Replacements in an antibody Fv against a pyridoxamine 5'-phosphate oxidase family protein

The target was a pyridoxamine 5'-phosphate oxidase family protein from Candidatus Avoscillospira: MRRADREIGDVTQKMEVLRRCKVVHLAMVDGQGLYSLPLSFGCQVEGERLTLYLHSAKEGRKVDILRAGCQVGFSMVSAAALAEGKTPCSYSCHYESLVGSGWAEEVTDAEEKCRALGAILRHQAGVDADFTEAMAESVAVFRIRVTELTGKARR

The starting Fv, with VH and VL each numbered sequentially: VH: QVHLVQSGAEVKEPGSSVTVSCKASGGTFSTLVISWVRQAPGQGLEWMGGIIRIFDMTTSAQRFQGRVTFTADESTTTVYMDLSSLRSDDTAVYYCARVGSIYDEKKLPLGAYVFLSWGQGTLVTVSS VL: EIVMTQSPATLSLSSGERATLSCRASRSVRNALAWYQQKPGQAPRLLIYDASNRATGFSARFAGSGSGTEFTLTISSLQSEDSAIYYCQQSVEKLDFTFGQGTKVEIK

Predicted complex (target, then binder):
């Protein structure tokens, strides 16, 4: 953090930023090198533990990386707005962001897969649904057990 | 605000199929949950099913299973309802509607599901 | 399936009167009940959610109450623009919705 007035230290404030974020930019490594892509996500909080849930097609580079488990980095931005200045040099960007890391792996337990799809839907659309195991079989599901989370805001 | 605009009225023969379109604007199309509800002349509202856009998953009411299909086109932000094997009691106004819940600012989503935005309706008439 | 039953089928009242509409569920829906107003030739419009919370754009004349299996919509001073059909809808069954058959409110 370059400036203390941009840091979000309170866990509750970080969770409010998370709730406003819709896309996580996930960073991974494989034998071909660095790989990064945006994904829709859901989350679950149990006590002090944060889990991110992701879904994807059942095949692809990210599936190959994440299936066996690996460390990942991530970032997300909830709001970005241009703040007009009197000159081009005085323009600024208002934003809230989170940066973090954790352990990612595939969710293979059918019951957890259904709960993960529910968490993703609730986060993305504000709707709850019961997912059957048959529905869950059509997608791959991953979880990130978050170990580091840093927040910033420029207001 | 999500706005839903539907295709125009249709007249169909028994045994044929109909496709009703529902174009969404506003909001984020890839995360919408869209239901279809129909209303026969002088009758009440009947939920038919719908689509969960983020997963491209669909549900249908049991009485329509095997006859109704829901699809979506991301490039046009449009969802479609296809109803096959039409019969005279399928004559109705067909509505698309966005499903959602209303947040209290101090609470997590309540889990209550309501139809927040409705299309204007599409009259489908099946000749007897 | 949860069956929603509304009464009366038609309610004919004079302007300024109090209208009382009932909705009964075949089993508990807790507070997950909504009311919709539908005027002739229009789509339904959300009126009440979570049994008692009024949607934006509706007068305080509209009030919802009840829980479990018994619900009431009250219009405290009926106006001519309130002439419509009112539907209750349960949402306790996730993405599997049922509506009552409707109550038509008419102004004499």
């Amino acid at each position: 953090m370059r400036r203390a007035d941009r840091e979000i230290g309170d866990v509750t404030q970080k969770m409010e930023v998370l709730r406003r974020c819709k896309v996580v930019h996930l960073a991974m490594v494989d034998g071909q090198g660095l790989y990064s892509l945006p994904l829709s996500f859901g989350c679950q909080v149990e006590g002090e533990r944060l889990t991110l849930y992701l879904h994807s097609a059942k095949e692809g580079r990210k599936v190959d990386i994440l299936r066996a488990g690996c460390q990942v980095g991530f970032s997300m931005v909830s709001a970005a707005a241009l703040a007009e200045g009197k000159t081009p040099c005085s323009y600024s960007c208002h934003y809230e962001s989170l940066v973090g890391s954790g352990w990612a792996e595939e969710v293979t337990d059918a019951e957890e897969k259904c709960r993960a799809l529910g968490a993703i839907l609730r986060h993305q659309a504000g709707v709850d649904a019961d997912f059957t195991e048959a529905m869950a079989e059509s997608v791959a599901v991953f979880r990130i057990r978050v170990t580091e989370l840093t927040g910033k805001a420029r207001r | 605000q999500v706005h839903l605009v539907q295709s125009g009225a249709e007249v169909k023969e028994p045994g044929s199929s109909v496709t009703v379109s529902c174009k969404a604007s506003g909001g984020t199309f890839s995360t919408l949950v869209i239901s279809w509800v129909r209303q026969a002349p002088g009758q009440g509202l009947e939920w038919m099913g719908g689509i969960i856009r983020i997963f491209d998953m669909t549900t249908s009411a049991q009485r329509f299973q095997g006859r109704v299909t829901f699809t979506a086109d991301e490039s046009t932000t449009t969802v479609y309802m296809d109803l096959s094997s039409l019969r005279s009691d399928d004559t109705a106004v067909y509505y698309c509607a966005r499903v959602g819940s209303i947040y209290d600012e101090k609470k997590l989503p309540l889990g209550a599901y309501v139809f927040l935005s409705w299309g204007q309706g599409t009259l489908v008439t099946v000749s007897s | 399936e949860i069956v929603m039953t509304q009464s009366p089928a038609t309610l004919s009242l004079s302007s300024g009167e109090r209208a009382t509409l009932s909705c009964r569920a075949s089993r508990s829906v807790r507070n997950a009940l909504a009311w919709y107003q539908q005027k002739p030739g229009q789509a339904p419009r959300l009126l009440i959610y979570d049994a008692s919370n009024r949607a934006t754009g509706f007068s305080a004349r509209f009030a919802g109450s009840g829980s479990g299996t018994e619900f009431t919509l009250t219009i405290s001073s009926l106006q001519s623009e309130d002439s419509a059909i009112y539907y209750c809808q349960q949402s306790v069954e996730k993405l599997d919705f049922t509506f009552g058959q409707g109550t038509k409110v008419e102004i004499k």

All structures and binding effects described here were computed, and none was measured.

The first mutant was VH I52A, in CDR-H2, where the isoleucine lay against target L121 and F131. It was predicted to weaken binding greatly, and the complex could not be modelled with confidence. Alanine was probably too short to cover these hydrophobic residues. The starting Fv remained the working design.

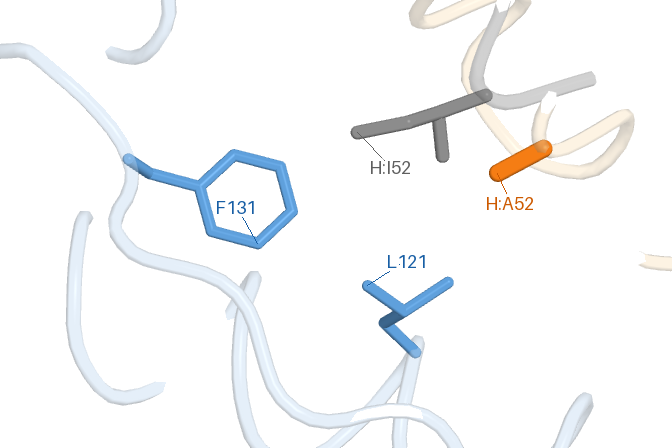
VH I52A beside target L121 and F131, with the old side chain gray, the new one orange and target residues blue. Throughout, dashed lines are the polar contacts of just the one model drawn; the text goes by what most predictions agree on, which may be fewer bonds.

Next came VH T31V/I52F/F55V. VH T31, in CDR-H1, touched target Q124; in CDR-H2, I52 touched target L121 and F131, and F55 covered target H55, L117, I120 and F131. By the model, this mutant was more likely to bind, and it became the working design. In a shifted pose, VH V31 kept target Q124, VH F52 met target L121, V127 and A129, and VH V55 met target L117, F131 and M135. VH I54 moved onto target L117, I120 and L121, perhaps compensating for its smaller neighbor. No single replacement could be credited.

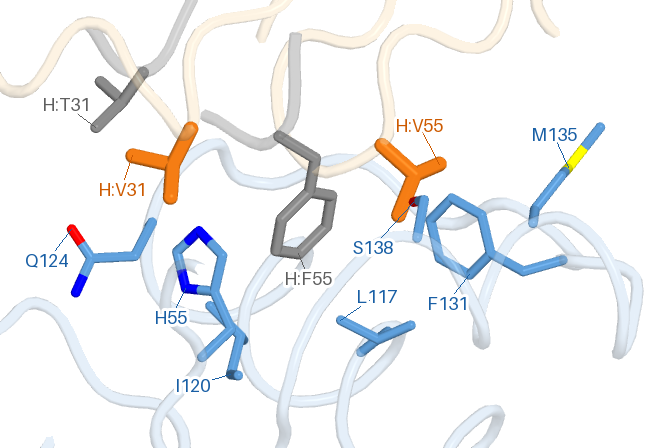
VH F55V and T31V with target H55, L117, I120, Q124, F131 and M135.

VH V31I/V55F/Y113N changed both new valines, along with a CDR-H3 tyrosine that rested on target V127 and hydrogen-bonded to the target D128 backbone. The combination was predicted to strengthen binding and was carried forward. VH I31 still touched target Q124, while VH N113 kept the hydrogen bond and packed against target D128. The restored VH F55 covered target H55, L117, I120, L121 and F131, and VH F52 gained target F131. Two phenylalanines may have filled this hydrophobic patch better, though the other replacements could also have contributed.

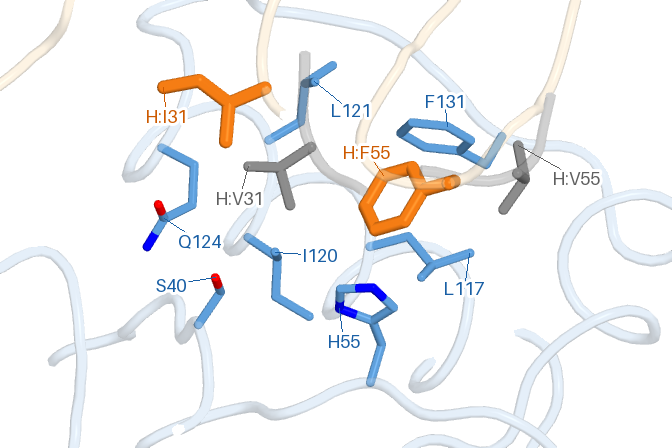
VH V55F and V31I with target H55, L117, I120, L121, Q124 and F131.

VH F55A/S101A with VL L95R replaced that restored ring, a CDR-H3 serine hydrogen-bonded to the target G126 backbone, and a CDR-L3 leucine touching target A129. Predicted binding fell steeply, so the working design stood. The pose shifted: VH A55 made only a backbone hydrogen bond to target S138, VH A101 touched target G126 without hydrogen bonds, and VL R95 merely grazed the surface. Losing both hydrophobic burial and polar anchoring was the likely cost.

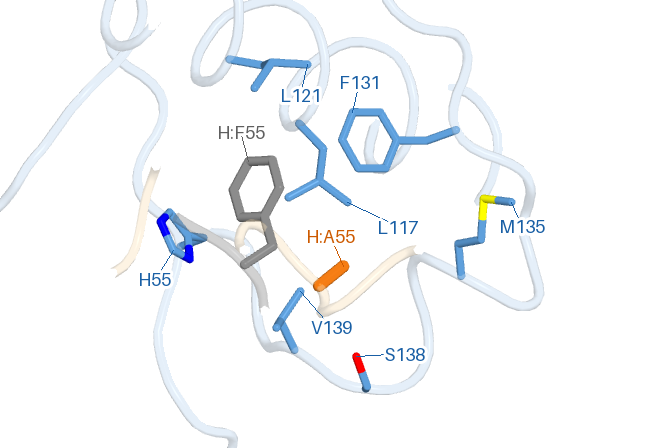
VH F55A with target H55, L117, L121, F131 and S138.

In VH I54S/R98S with VL K94R, the outgoing VH I54 touched target H55 and Q124, and VH R98 in CDR-H3 brushed target A125. VL K94, in CDR-L3, formed salt bridges with target D128 and D130. The model made this mutant much less likely to bind. VH S54 retained a backbone hydrogen bond to target H55 but lost the packing, and VL R94 bridged only to target D130. Either loss could have mattered, as could a change in loop shape.

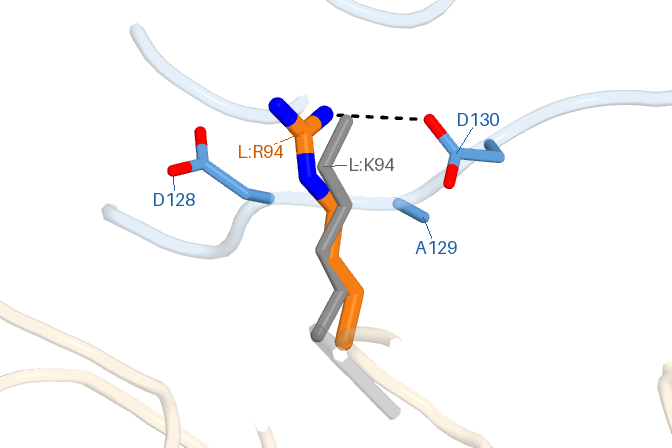
VL K94R with target D128, A129 and D130.

VH V99I/L108G with VL K94S altered the same lysine and two CDR-H3 residues, which touched target V127 and R19, respectively. Predicted binding was essentially unchanged, and the mutant was not adopted. VH I99 kept target V127, and VH G108 had no stable contact. VL S94 hydrogen-bonded to the backbone of target D128 and D130, which may have offset the missing salt bridges.

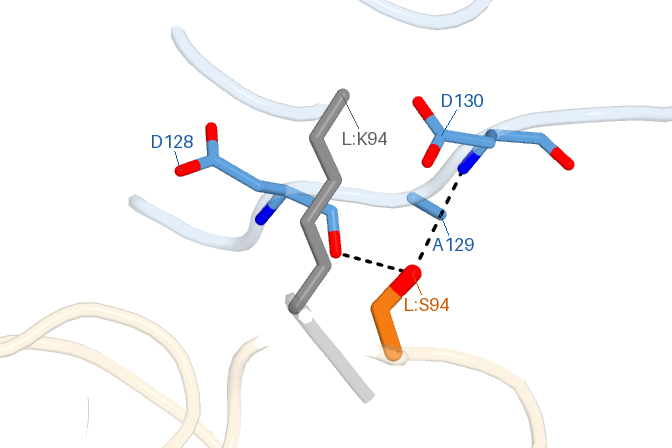
VL K94S with target D128, A129 and D130.

VH R98Y/G100A/Y103N lay entirely in CDR-H3. VH R98 and G100 only skimmed the target's A125 to V127 stretch, and VH Y103 had no consistent partner. The mutant was about as likely to bind, by the model, and the working design stayed. The new residues made glancing contacts at most, which probably explained the lack of effect, although some packing was lost elsewhere.

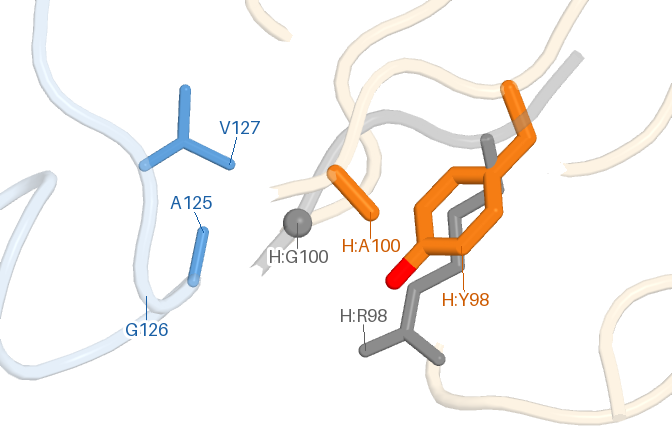
VH G100A and R98Y with target A125, G126 and V127.

VH I54Y/F55W/M57V returned to CDR-H2, where I54 touched target H55 and Q124, F55 covered the hydrophobic patch, and M57 lay against target F131, M135 and V139. A large weakening of binding was predicted. VH Y54 hydrogen-bonded to target H55 and reached target I120 and L121, but VH W55 kept only target L117 and F131, and VH V57 scarcely reached target M135. The larger rings may have fitted poorly, while valine seemed to lack methionine's reach.

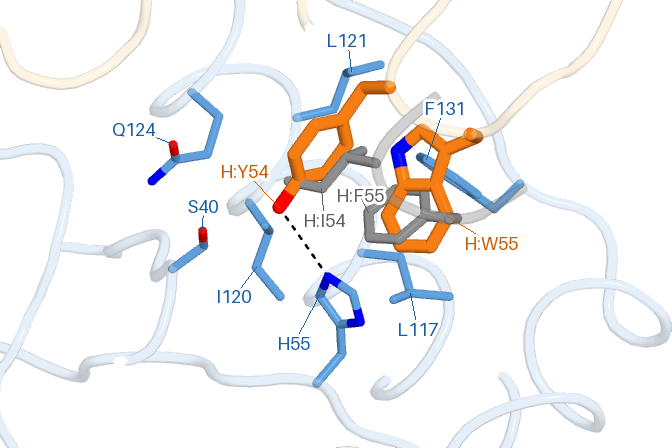
VH F55W and I54Y with target H55, L117, I120, L121, Q124 and F131.

VH N113G removed the CDR-H3 side chain that touched target D128 and hydrogen-bonded to its backbone. This alone made binding far less likely, by the model. VH G113 formed a backbone hydrogen bond with target G126, while VH S101 lost its own backbone-to-backbone bond there. Asparagine probably helped hold the loop in register, which flexible glycine could not do.

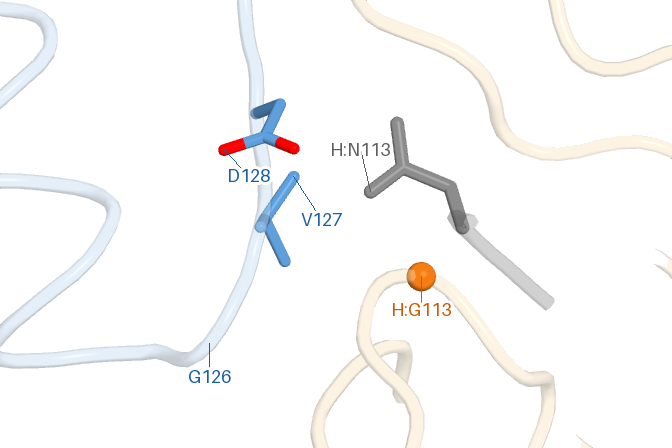
VH N113G with target G126, V127 and D128.

VH V33I/R98P/N113Q changed that asparagine, the arginine near target A125, and a CDR-H1 valine touching target V127. It was predicted to weaken binding sharply. VH I33 added target L121, but VH Q113 lay on target V127 without the bond to target D128, and VL K94 lost its salt bridge to that aspartate. Glutamine may have been too long for the hydrogen bond, and proline may have distorted the base of CDR-H3.

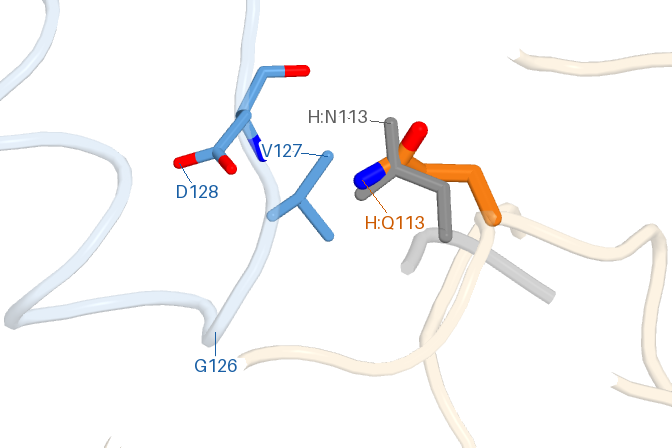
VH N113Q with target G126, V127 and D128.

VH G100Y/S101F/L110K replaced the lightly contacting glycine, the serine bonded to target G126, and a CDR-H3 leucine resting on target R122, G126 and V127. The model rated it less likely to bind. Both rings found packing along target A125 to D128, but the serine's side-chain hydrogen bond was gone and VH K110 only brushed target D128. The added contacts apparently did not repay those losses.

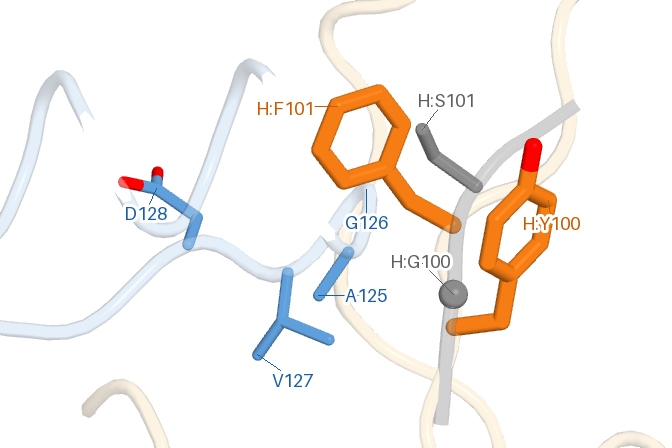
VH S101F and G100Y with target A125, G126, V127 and D128.

VL K94I exchanged only the lysine that paired with target D128 and D130. Weaker binding was predicted. VL I94 touched just target A129. Since serine had been tolerated in an earlier combination, the likely problem was that isoleucine offered this acidic loop neither a charge nor side-chain hydrogen bonds.

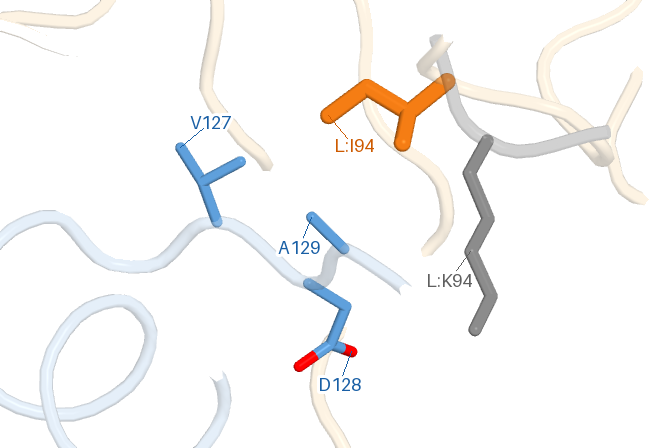
VL K94I with target V127, D128 and A129, the old binder laid onto the new pose.

VH V33L/F55L/L108F swapped hydrophobic residues that had touched target V127, the patch around target F131, and target R19, respectively. By the model, binding became much less likely. No reliable pose emerged, so contacts could not explain the result.

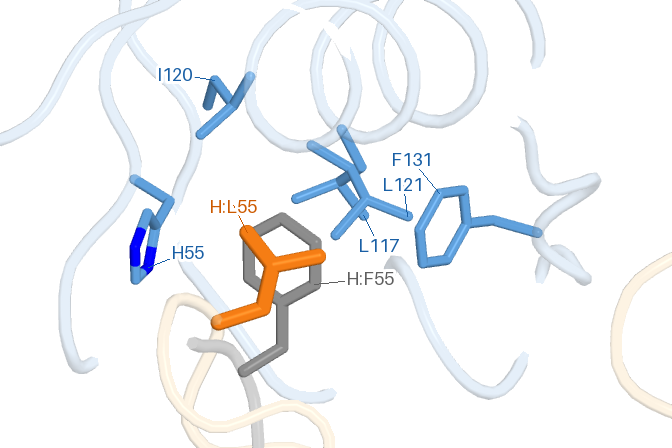
VH F55L with target H55, L117, I120, L121 and F131.

VH I54T/L110G/N113R changed the isoleucine on target H55 and Q124, the leucine on target R122, G126 and V127, and the asparagine on target D128. The set was predicted to weaken binding. The pose moved, and VH T54 kept only target Q124. VH G110 and R113 both hydrogen-bonded to target D128, so lost hydrophobic packing was a plausible cause.

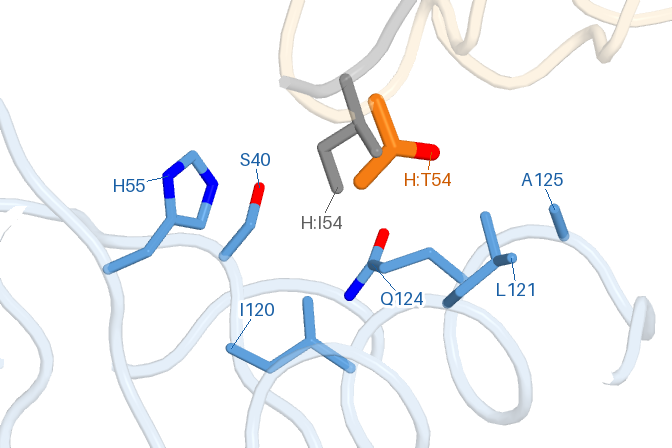
VH I54T with target H55, I120, L121 and Q124.

VH R53I replaced a CDR-H2 arginine that had no lasting contact with the target. The mutant was more likely to bind, by the model, and became the working design. VH I53 had no lasting contact either, so the contacts did not explain the gain. An indirect effect on the neighboring loop residues was one possibility.

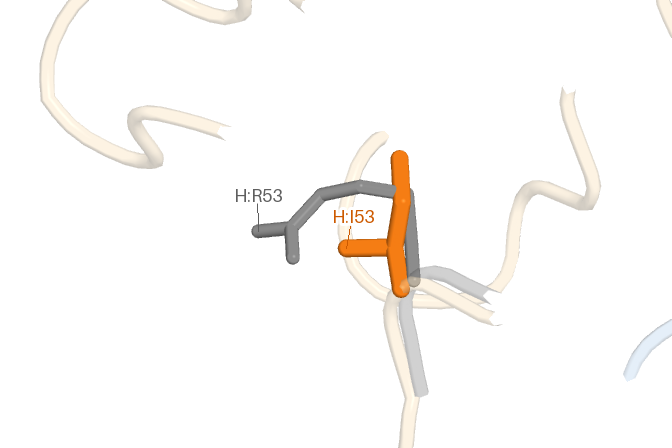
VH R53I, with no target residue close enough to be drawn.

VH F52W/G100Y/N113V replaced the phenylalanine on target L121, A129 and F131, the glycine near target G126, and the asparagine bonded to target D128. Binding was predicted to weaken, and the mutant was set aside. VH W52 added target M135 and VH Y100 made only faint contact, while VH V113 touched target D128 without a hydrogen bond. That missing bond may have outweighed the extra packing.

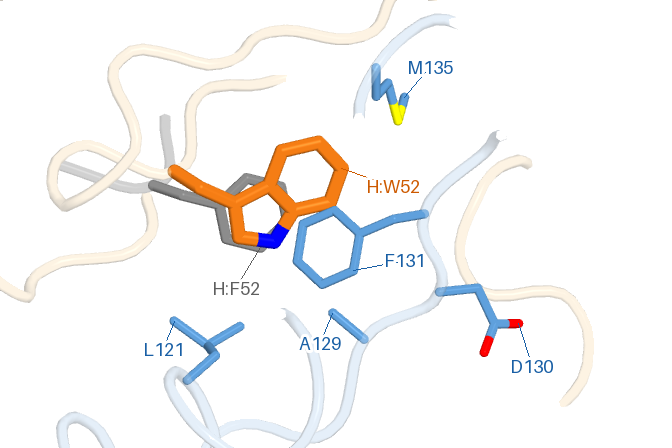
VH F52W with target L121, A129, F131 and M135.

The best design overall carried VH T31I/I52F/R53I/Y113N with VL unchanged. By the model, it was far more likely to bind than the starting Fv, and its interface was predicted with confidence.

Its sequence: VH: QVHLVQSGAEVKEPGSSVTVSCKASGGTFSILVISWVRQAPGQGLEWMGGIFIIFDMTTSAQRFQGRVTFTADESTTTVYMDLSSLRSDDTAVYYCARVGSIYDEKKLPLGANVFLSWGQGTLVTVSS VL: EIVMTQSPATLSLSSGERATLSCRASRSVRNALAWYQQKPGQAPRLLIYDASNRATGFSARFAGSGSGTEFTLTISSLQSEDSAIYYCQQSVEKLDFTFGQGTKVEIK

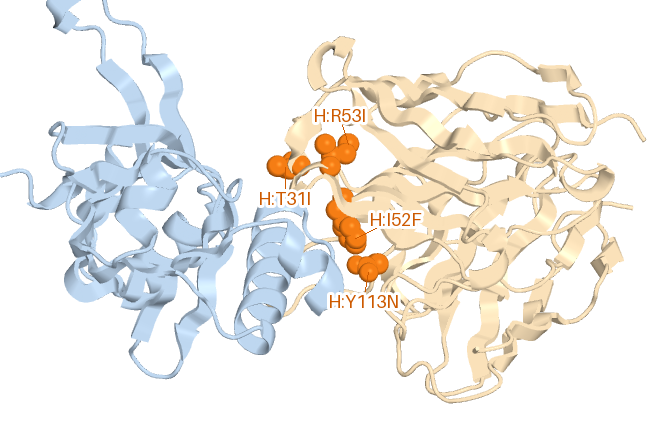
The whole final complex, with the target pale blue, the binder pale orange and the VH T31I/I52F/R53I/Y113N side chains as orange spheres.

The predictions favored a hydrophobic CDR-H2 over target H55, L117, I120, L121, F131 and M135. That meant phenylalanines at VH 52 and 55, supported by VH I54 and the long side chain of VH M57, with isoleucine preferred to arginine at the noncontacting VH 53. Nearby, VH I31 covered target Q124, and VH V33, V99 and L110 gathered around target V127. Along the target loop from G126 to D130, the predictions favored polar partners: VH S101 and N113 for its backbone, and lysine, or possibly serine, at VL 94 beside the aspartates.

The clearest things to avoid, each tested alone, were alanine at VH 52, glycine at VH 113 and isoleucine at VL 94. Small polar residues at VH 54, alanine, leucine or tryptophan at VH 55, and loss of VH S101 or L110 also accompanied weaker predicted binding, but only in combinations, so their individual costs remained uncertain.